# Fitting a minibinder to an exposed aromatic surface on a NIPSNAP protein

An exposed tryptophan offers a broad face for packing, but a partner must cover it while also accommodating the polar groups around it. The site on this NIPSNAP protein from Mycobacteriales posed that problem: a tryptophan-rich helix lay alongside strand residues, an arginine-rich segment and the end of the chain. All structures and binding effects described here were model predictions, and experiments might show otherwise.

Target sequence: MLGERAAVGPGRPGTVSRWAGTARRDRRGRAYRRWMDDVKVYVIDTVVTKPGRGKDFVDAYLRDYAPGARERGMVLERVVVSPPMWLTGESNTVTATWALDGAAGWWAMTWRGRGDEAVRRWWADAAKFVVERTRSTAAAVADIERLADV

Starting minibinder, 92 residues: MEEVLGENKVKLDDGRELDLKLVRKDGKEILYVKSGKVVIEIDIEELKEKLGFKEIPSESILNVDKFEFSDDKLFYKSIVLNYIKKELDAAE

This is the structural model for those sequences.
């Protein structure tokens, strides 16, 4: 660290020489994020399985994927299968909904999973059961304004 | 004395173009945000605390529009830029 000069004047950063602005802002801590912590953020996996492989996918998902997801902070709320029967010659669509505690919970899960080779290998291995998959991030409609107001 | 760690340009959803500059000053990381004639400072650690993003690298905040996450980078970008937008609006 070089030249650790304290900023002069009533606040700190009047030292930004390249920038024409003059605004300063109040740096007081804020508790705004606490009320956001009660809002759930959902992660939803939607998987179209290969014909006849719906149950195989769900069994593998719950056995091999779900434990790691829980370790990253995800709470499994439901897994549903459409149509509501195991098809032998057709695809099933599986939808798994996970919950996280607000944006902070979502970030913590995302950070823990960054570059996680086991997660990548799970999805690579699961491809033998899968035609296509998507993942989405969602919230209850009633909570959208609270999530947007950070 | 401040050390420039990086610069970036981003656009808010309301059309405002922002110039971002991340610096280290007196052991702290500060994000300068310029919108037109307005310049504000955001304490990076305060931002991380308010968002609950405690382990996020400061360069992920600076490069909010370029950092690719495996899950949903649009949600990440929206959260960070909404924080910055709120700080700018309070200064204007």
């Amino acid at each position: 660290m070089l030249g650790e000069r304290a900023a002069v004047g009533p606040g700190r950063p009047g030292t930004v020489s390249r920038w024409a602005g003059t605004a300063r802002r109040d740096r007081r801590g804020r508790a705004y994020r606490r009320w956001m912590d009660d809002v759930k953020v959902y992660v939803i996996d939607t998987v179209v399985t290969k014909p006849g492989r719906g149950k195989d996918f769900v069994d593998a998902y719950l056995r091999d994927y779900a434990p790691g997801a829980r370790e990253r902070g995800m709470v499994l709320e439901r897994v549903v299968v459409s149509p509501p029967m195991w098809l032998t010659g057709e695809s099933n669509t599986v939808t798994a909904t996970w919950a996280l505690d607000g944006a902070a919970g979502w970030w913590a899960m995302t950070w823990r999973g960054r570059g996680d080779e086991a997660v990548r290998r799970w999805w690579a291995d699961a491809a033998k059961f899968v035609v296509e998959r998507t993942r989405s991030t969602a919230a209850a409609v009633a909570d959208i304004e609270r999530l947007a107001d950070v | 004395m401040e050390e420039v760690l990086g610069e970036n340009k981003v656009k808010l959803d309301d059309g405002r173009e922002l110039d971002l500059k991340l610096v280290r000053k007196d052991g702290k990381e500060i994000l300068y945000v310029k919108s037109g004639k307005v310049v504000i400072e955001i304490d990076i650690e305060e931002l991380k605390e308010k968002l609950g993003f405690k382990e996020i690298p400061s360069e992920s905040i600076l490069n909010v529009d370029k950092f690719e996450f495996s899950d949903d980078k649009l949600f990440y970008k929206s959260i960070v830029l909404n924080y910055i937008k709120k700080e700018l609006d309070a200064a204007e």

In the starting model, binder Phe53, Ile56, Pro57, Phe69, Phe75 and Tyr76 covered the target helix bearing Trp106, Trp107 and Trp111. Binder Leu51, Ile79 and Tyr83 lay against target Val150, while binder Asp71 and Lys86 formed salt bridges with target Arg135 and Asp149, respectively.

Each mutant was made from, and compared with, the best design so far, called the template. All replacements were in the binder.

## 1. Lys21Val + Phe69Asp

Applied to the starting binder, Lys21Val + Phe69Asp was predicted to be highly detrimental to binding. Lys21, in the second strand, had made no lasting contact, whereas the loop residue Phe69 had rested on target Trp107 and Thr110. The mutant could not be placed reliably on the target. Exchanging that ring for a carboxylate may have contributed, although the two replacements were not separated.

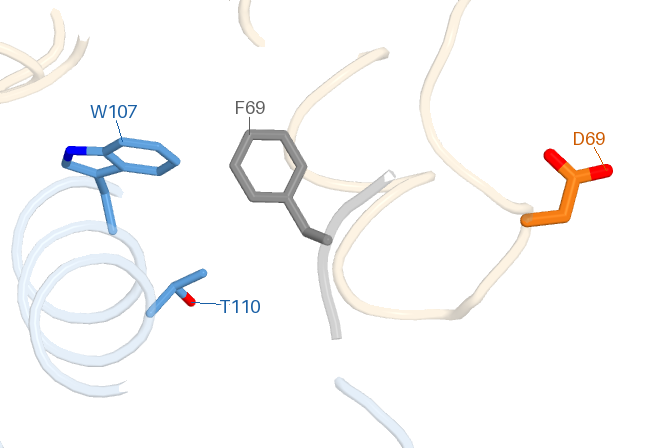
Phe69Asp, laid onto the template's pose, is shown near target Trp107 and Thr110, with the old side chain gray, the new one orange and target residues blue. Only one of the repeated predictions is pictured each time, with dashes for its possible hydrogen bonds; a bond that most other predictions lack is treated as absent in the text.

## 2. Phe69Asn

As far as predicted binding went, Phe69Asn was detrimental. A small, neutral amide took the place of the ring on target Trp107 and Thr110, and the docking was again uncertain. This suggested that the starting design, at least, relied on nonpolar cover from this loop position.

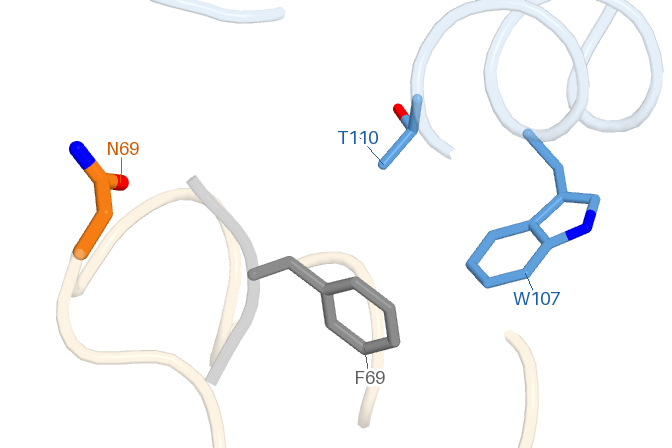
Phe69Asn is overlaid on the template's pose beside target Trp107 and Thr110.

## 3. Lys50His

The Lys50His mutant was modelled as a much stronger binder than its parent and became the template. In the first helix, lysine had only grazed target Arg33. Histidine packed against target Ala31, Tyr32 and Val150, and its backbone hydrogen-bonded to that of Arg33. As the binder shifted, its Leu51 met target Tyr32, its Asn82 reached target Val150, and its Lys86 bonded to the Val150 backbone. A compact, largely uncharged ring probably suited this arginine-rich neighborhood better than a flexible cation.

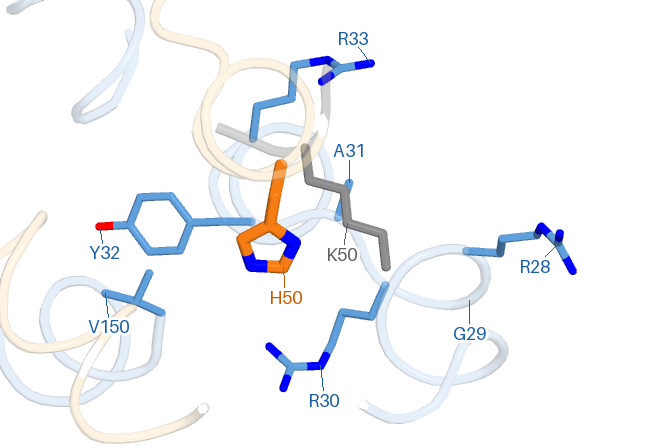
Lys50His is shown with target Ala31, Tyr32, Arg33 and Val150.

## 4. Glu41Ala + Leu51Tyr + Ser70Ile

With Glu41Ala + Leu51Tyr + Ser70Ile, computed affinity fell far below the template's. Binder position 41, in the fourth strand, remained marginal, and Ile70 packed on target Trp106 and Thr110, which serine had only brushed. Tyr51, however, lay on target Val150 instead of Tyr32. Binder Phe67 left target Trp107 and binder Asn82 left target Val150, so the added packing may have come at the expense of the overall fit.

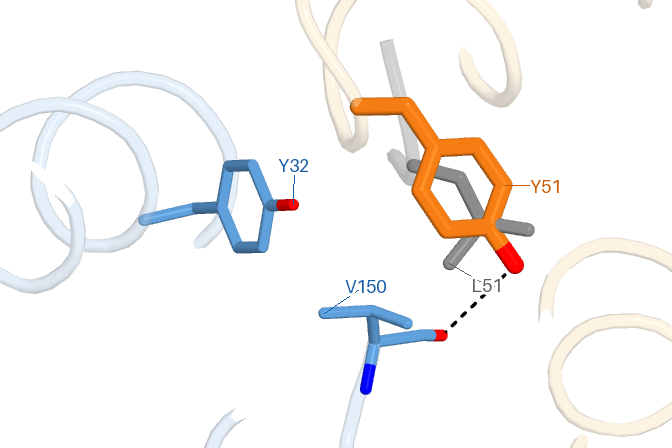
Leu51Tyr is shown with target Tyr32 and Val150.

## 5. Glu41Asp + His50Arg + Glu87Ile

Glu41Asp + His50Arg + Glu87Ile was predicted to harm binding severely. Both glutamates had been at the fringe of target Trp19, and their successors made no steady contact. Arg50 bonded to the backbone of target Arg28 but lost the histidine's packing, while binder Leu51, Phe53 and Asn82 also gave up contacts. A long cation at position 50 was the most plausible of the three causes.

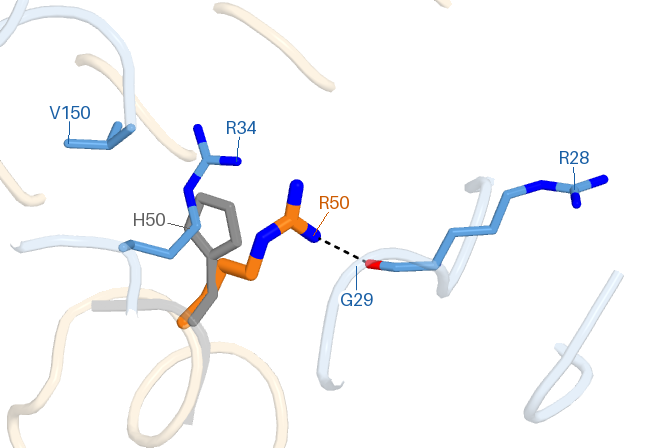
His50Arg is shown near target Arg28, Gly29, Arg34 and Val150, with the old binder laid onto the new pose.

## 6. Lys54Leu + Phe75Tyr + Tyr83Gln

For predicted binding, Lys54Leu + Phe75Tyr + Tyr83Gln was very unfavorable. The loop backbone at position 54 lost its hydrogen bond to target Trp107. In the third helix, Tyr75 kept target Val41, Trp106 and Thr137 but lost Ala103, and Gln83 lay on target Trp19 rather than Val150. Binder Ile42 and Leu47 also met Trp19 as His50 and Leu51 left target Tyr32. The new contacts apparently did not repay those surrendered.

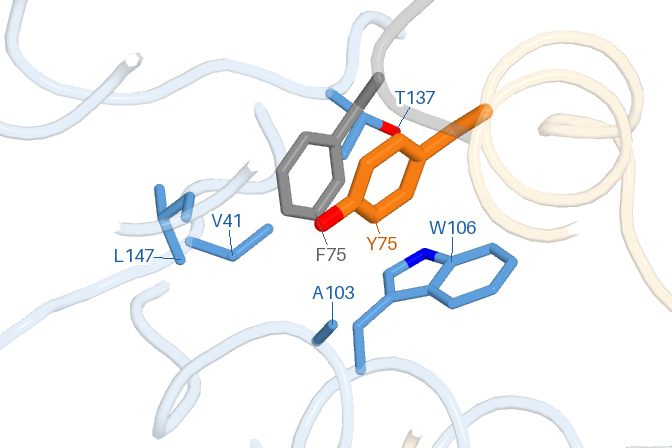
Phe75Tyr is shown among target Val41, Ala103, Trp106, Thr137 and Leu147.

## 7. Leu51Lys + Phe53Trp + Ala90Ser

The Leu51Lys + Phe53Trp + Ala90Ser mutant was computed to bind far more weakly than the template. No dependable binding mode emerged. Leu51 had packed on target Tyr32, and Phe53 on target Ala103, Ala104 and Trp107, while Ala90 had lain outside the interface. Either a charge at the first site or a larger ring at the second could have spoiled the fit.

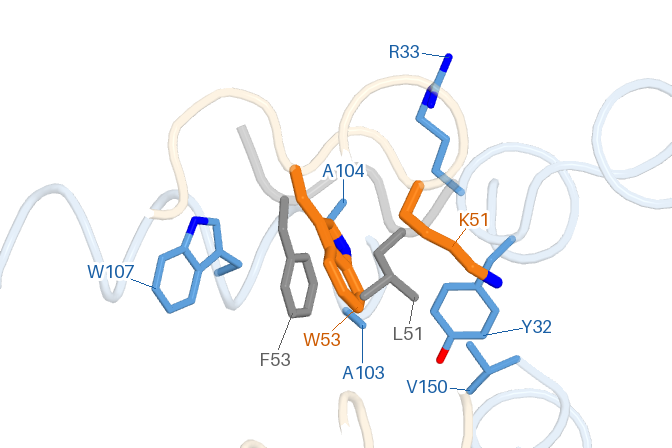
Leu51Lys and Phe53Trp are overlaid on the template's pose near target Tyr32, Ala103, Ala104 and Trp107.

## 8. Ile40Val + His50Lys

Predicted affinity dropped sharply with Ile40Val + His50Lys. The shorter strand residue no longer reached target Trp19, and the restored lysine only skimmed target Val150. Binder Leu51, Phe53 and Asn82 lost their contacts with target Tyr32, Ala104 and Val150, respectively. This largely undid the gains of mutant 3, consistent with histidine organizing the surrounding interface.

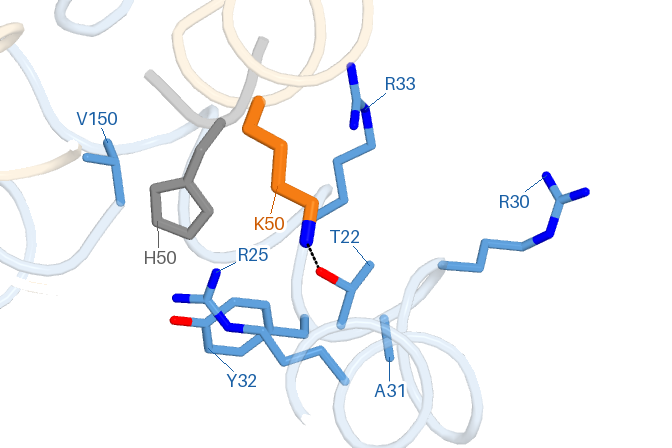
His50Lys is shown with target Ala31, Tyr32, Arg33 and Val150.

## 9. Glu55Val + Asp72Lys + Phe75Ile

Applied to the template, Glu55Val + Asp72Lys + Phe75Ile was expected to be strongly detrimental to binding. Glu55 had hydrogen-bonded to target Trp111, Asp72 had bonded to the side chain and backbone of target Thr137, and Phe75 had sat among target Val41, Ala103, Trp106 and Thr137. With both carboxylates and the ring removed together, the complex was poorly defined, and no single cause could be assigned.

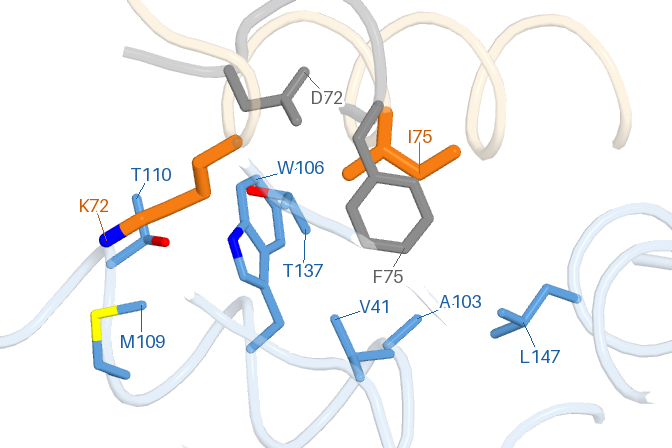
Phe75Ile and Asp72Lys are overlaid on the template's pose near target Val41, Ala103, Trp106 and Thr137.

## 10. Glu68Leu

In terms of modelled binding, Glu68Leu was unfavorable. Neither residue at this loop position touched the target consistently, yet the binder moved and its Leu51 lost target Tyr32. Direct contacts did not explain why.

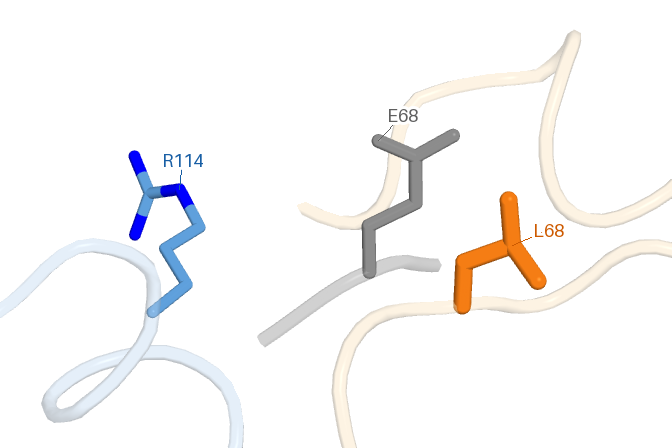
Glu68Leu is shown with target Arg114.

## 11. Glu41Val

Set against the template, the Glu41Val mutant was the weaker predicted binder. Only a glancing contact with target Trp19 disappeared locally, but binder His50 and Leu51 both separated from target Tyr32. The effect seemed indirect, perhaps a consequence of the altered orientation.

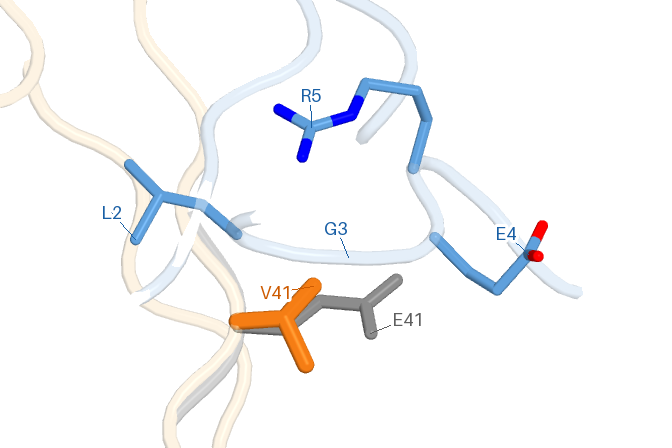
Glu41Val is shown with target Leu2, Gly3, Glu4 and Arg5, the old binder being laid onto the new pose.

## 12. Asp43Glu + Ser60Phe

With Asp43Glu + Ser60Phe, computed affinity improved, and both replacements passed into the template. Position 43, in the fourth strand, stayed clear of the target. In the second helix, Phe60 packed on target Trp111, which serine had not engaged, although binder Phe75 lost target Thr137 as the pose adjusted. Additional cover for the exposed indole was the likelier source of the gain, but neither replacement was tried alone.

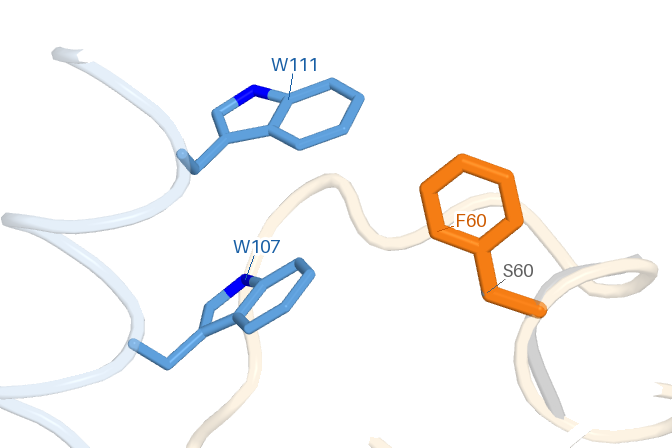
Ser60Phe is shown beside target Trp107 and Trp111, with the old binder laid onto the new pose.

## 13. Val4Tyr + Val38Leu

Val4Tyr + Val38Leu was predicted to be roughly neutral for binding, and the template was retained. Neither strand position held a contact before or after replacement. A shift brought binder Lys21 and binder Tyr32 against target Trp19, with no evident benefit.

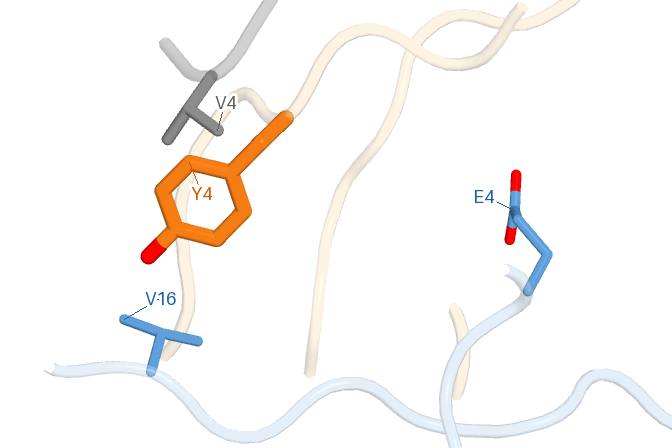
Val4Tyr is shown with target Glu4 and Val16.

## 14. Tyr32Gln + Phe75Val

Where predicted binding was concerned, Tyr32Gln + Phe75Val was highly detrimental. The binder's own Tyr32, in its third strand, had no steady target contact, whereas Phe75 had packed among target Val41, Ala103 and Trp106. The mutant's placement was unreliable. Valine may have been too small to fill that space, though losing the strand tyrosine could also have disturbed the binder's fold.

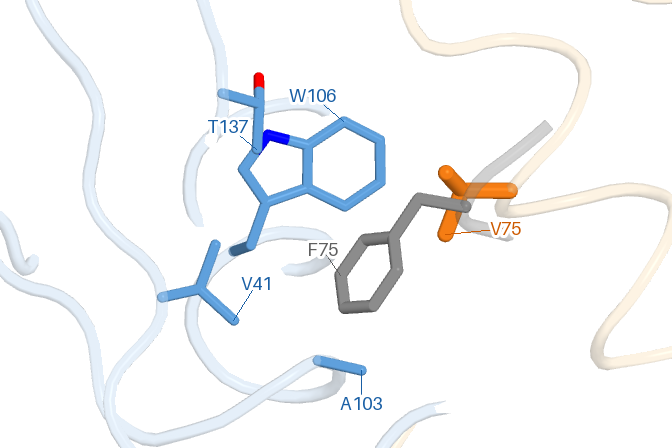
Phe75Val is shown with target Val41, Ala103, Trp106 and Thr137.

## 15. Tyr32Arg + Leu51Ala

The Tyr32Arg + Leu51Ala mutant was modelled as a far weaker binder than the template. It had no convincing docked arrangement. Alanine removed most of the side chain that had packed on target Tyr32, a plausible cost. Because binder Tyr32 had also been replaced in mutant 14, a structural role for that residue remained another possibility.

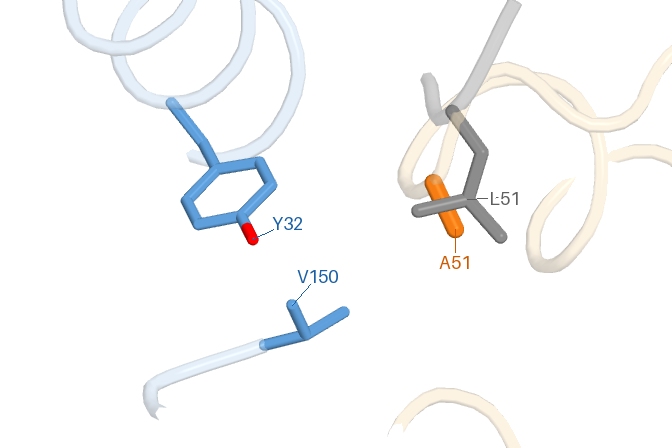
Leu51Ala is shown with target Tyr32 and Val150.

## 16. Glu7Lys + Lys21Val + His50Lys

Expected affinity was greatly diminished by Glu7Lys + Lys21Val + His50Lys. Strand positions 7 and 21 remained outside the interface. Lys50 merely brushed target Gly29, where histidine had packed on target Ala31, Tyr32 and Val150. Binder Phe75 regained target Thr137, but binder Asn82 lost target Val150. The pattern again suggested that lysine was a poor substitute for the ring.

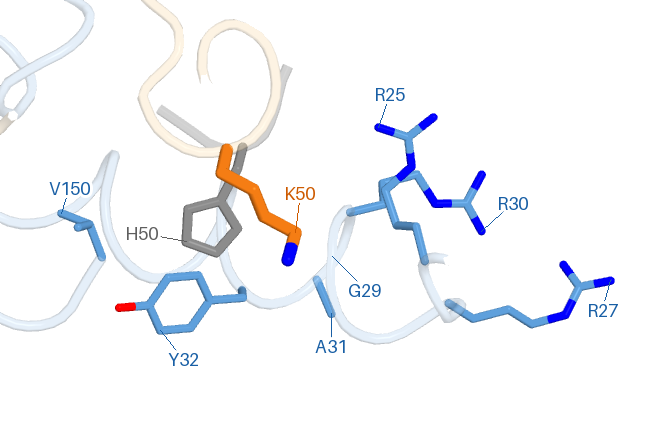
His50Lys is shown near target Gly29, Ala31, Tyr32 and Val150.

## 17. Phe67Pro + Lys86Leu

Applied to this binder, Phe67Pro + Lys86Leu was predicted to weaken binding greatly. Phe67 had covered target Trp106 and Trp107, while Lys86 had paired with target Asp149 and bonded to the backbone of Val150. The mutant could not be docked with confidence. Proline removed a ring and constrained the loop, and leucine could supply neither polar interaction, so either might have been responsible.

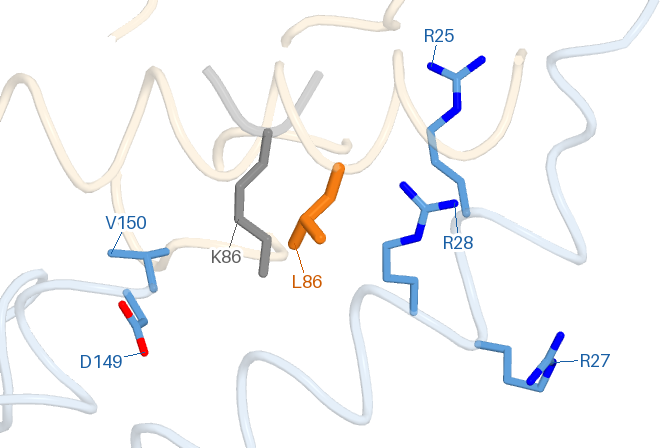
Lys86Leu is shown near target Arg28, Asp149 and Val150.

## 18. Ile56Leu + Lys66Glu + Phe69Asp

As far as computed binding went, Ile56Leu + Lys66Glu + Phe69Asp was beneficial, and all three replacements were kept. Leu56 preserved the packing on target Trp107, and position 66 made no lasting contact. Asp69 gave up the ring's contacts with target Thr110, Trp111 and Arg114, and only grazed Arg135. In the shifted pose, binder Phe60 reached target Arg114, the backbone of binder Glu55 took over from Lys54 in bonding to target Trp107, and binder Asp71 bonded to the backbone of target Thr137.

Phe69Asp had also been part of the unfavorable mutant 1. Here His50 and Phe60 may have made the ring dispensable, and the added negative charge may have suited the arginine-rich target, but the individual contributions were unresolved.

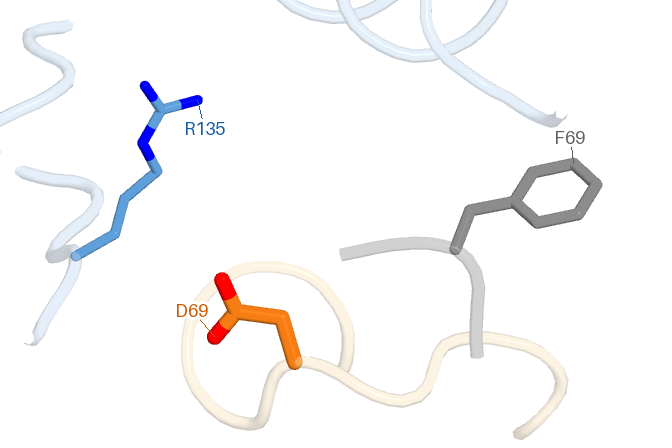
Phe69Asp is shown near target Arg135, with the old binder laid onto the new pose.

## The resulting design

Mutant 18 was the best design overall. It carried Asp43Glu + Lys50His + Ile56Leu + Ser60Phe + Lys66Glu + Phe69Asp and was predicted to bind far better than the starting design, through a confidently modelled interface.

Final sequence: MEEVLGENKVKLDDGRELDLKLVRKDGKEILYVKSGKVVIEIEIEELKEHLGFKELPSEFILNVDEFEDSDDKLFYKSIVLNYIKKELDAAE

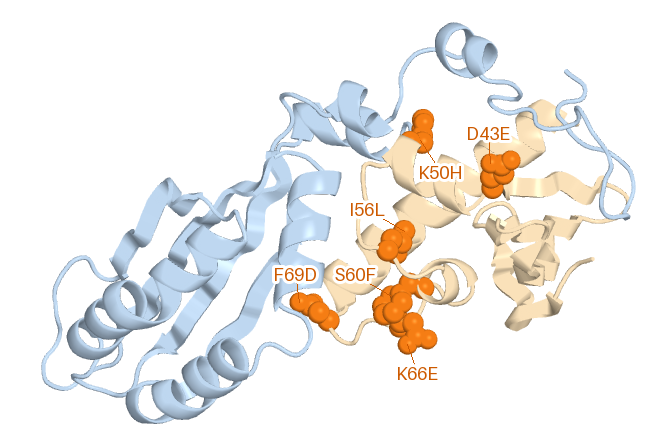
The final complex is shown with the target pale blue, the binder pale orange and the side chains that differ from the start as orange spheres.

## What the predictions favored

The predictions favored broad aromatic and aliphatic cover of the target's tryptophan helix. Binder Phe53, Leu56, Phe67 and Tyr76 lay on target Trp107, Pro57 and Phe60 on target Trp111, and Phe75 among target Val41, Ala103, Trp106 and Leu147. The clearest single preference was for histidine at binder position 50, against target Ala31, Tyr32 and Val150. Beside it, Leu51 packed on target Tyr32, while Ile79 and Tyr83 added cover for Val150.

Complementary polar groups bordered this core. Binder Glu49 and Glu87 paired with target Arg33 and Arg28, respectively, and binder Lys86 with target Asp149. Binder Glu55 hydrogen-bonded to target Trp111, and binder Asp71 and Asp72 to target Thr137.

The models argued against lysine or arginine at position 50. Mutants that replaced Leu51, Phe53, Phe75 or Lys86 also fared poorly, although each carried other replacements. Hydrophobic residues in place of the peripheral Glu41 or Glu68 were unfavorable despite making no steady contact. Position 69 depended on context: a small polar residue was disfavored in the starting design, but was accommodated in one that had gained packing elsewhere.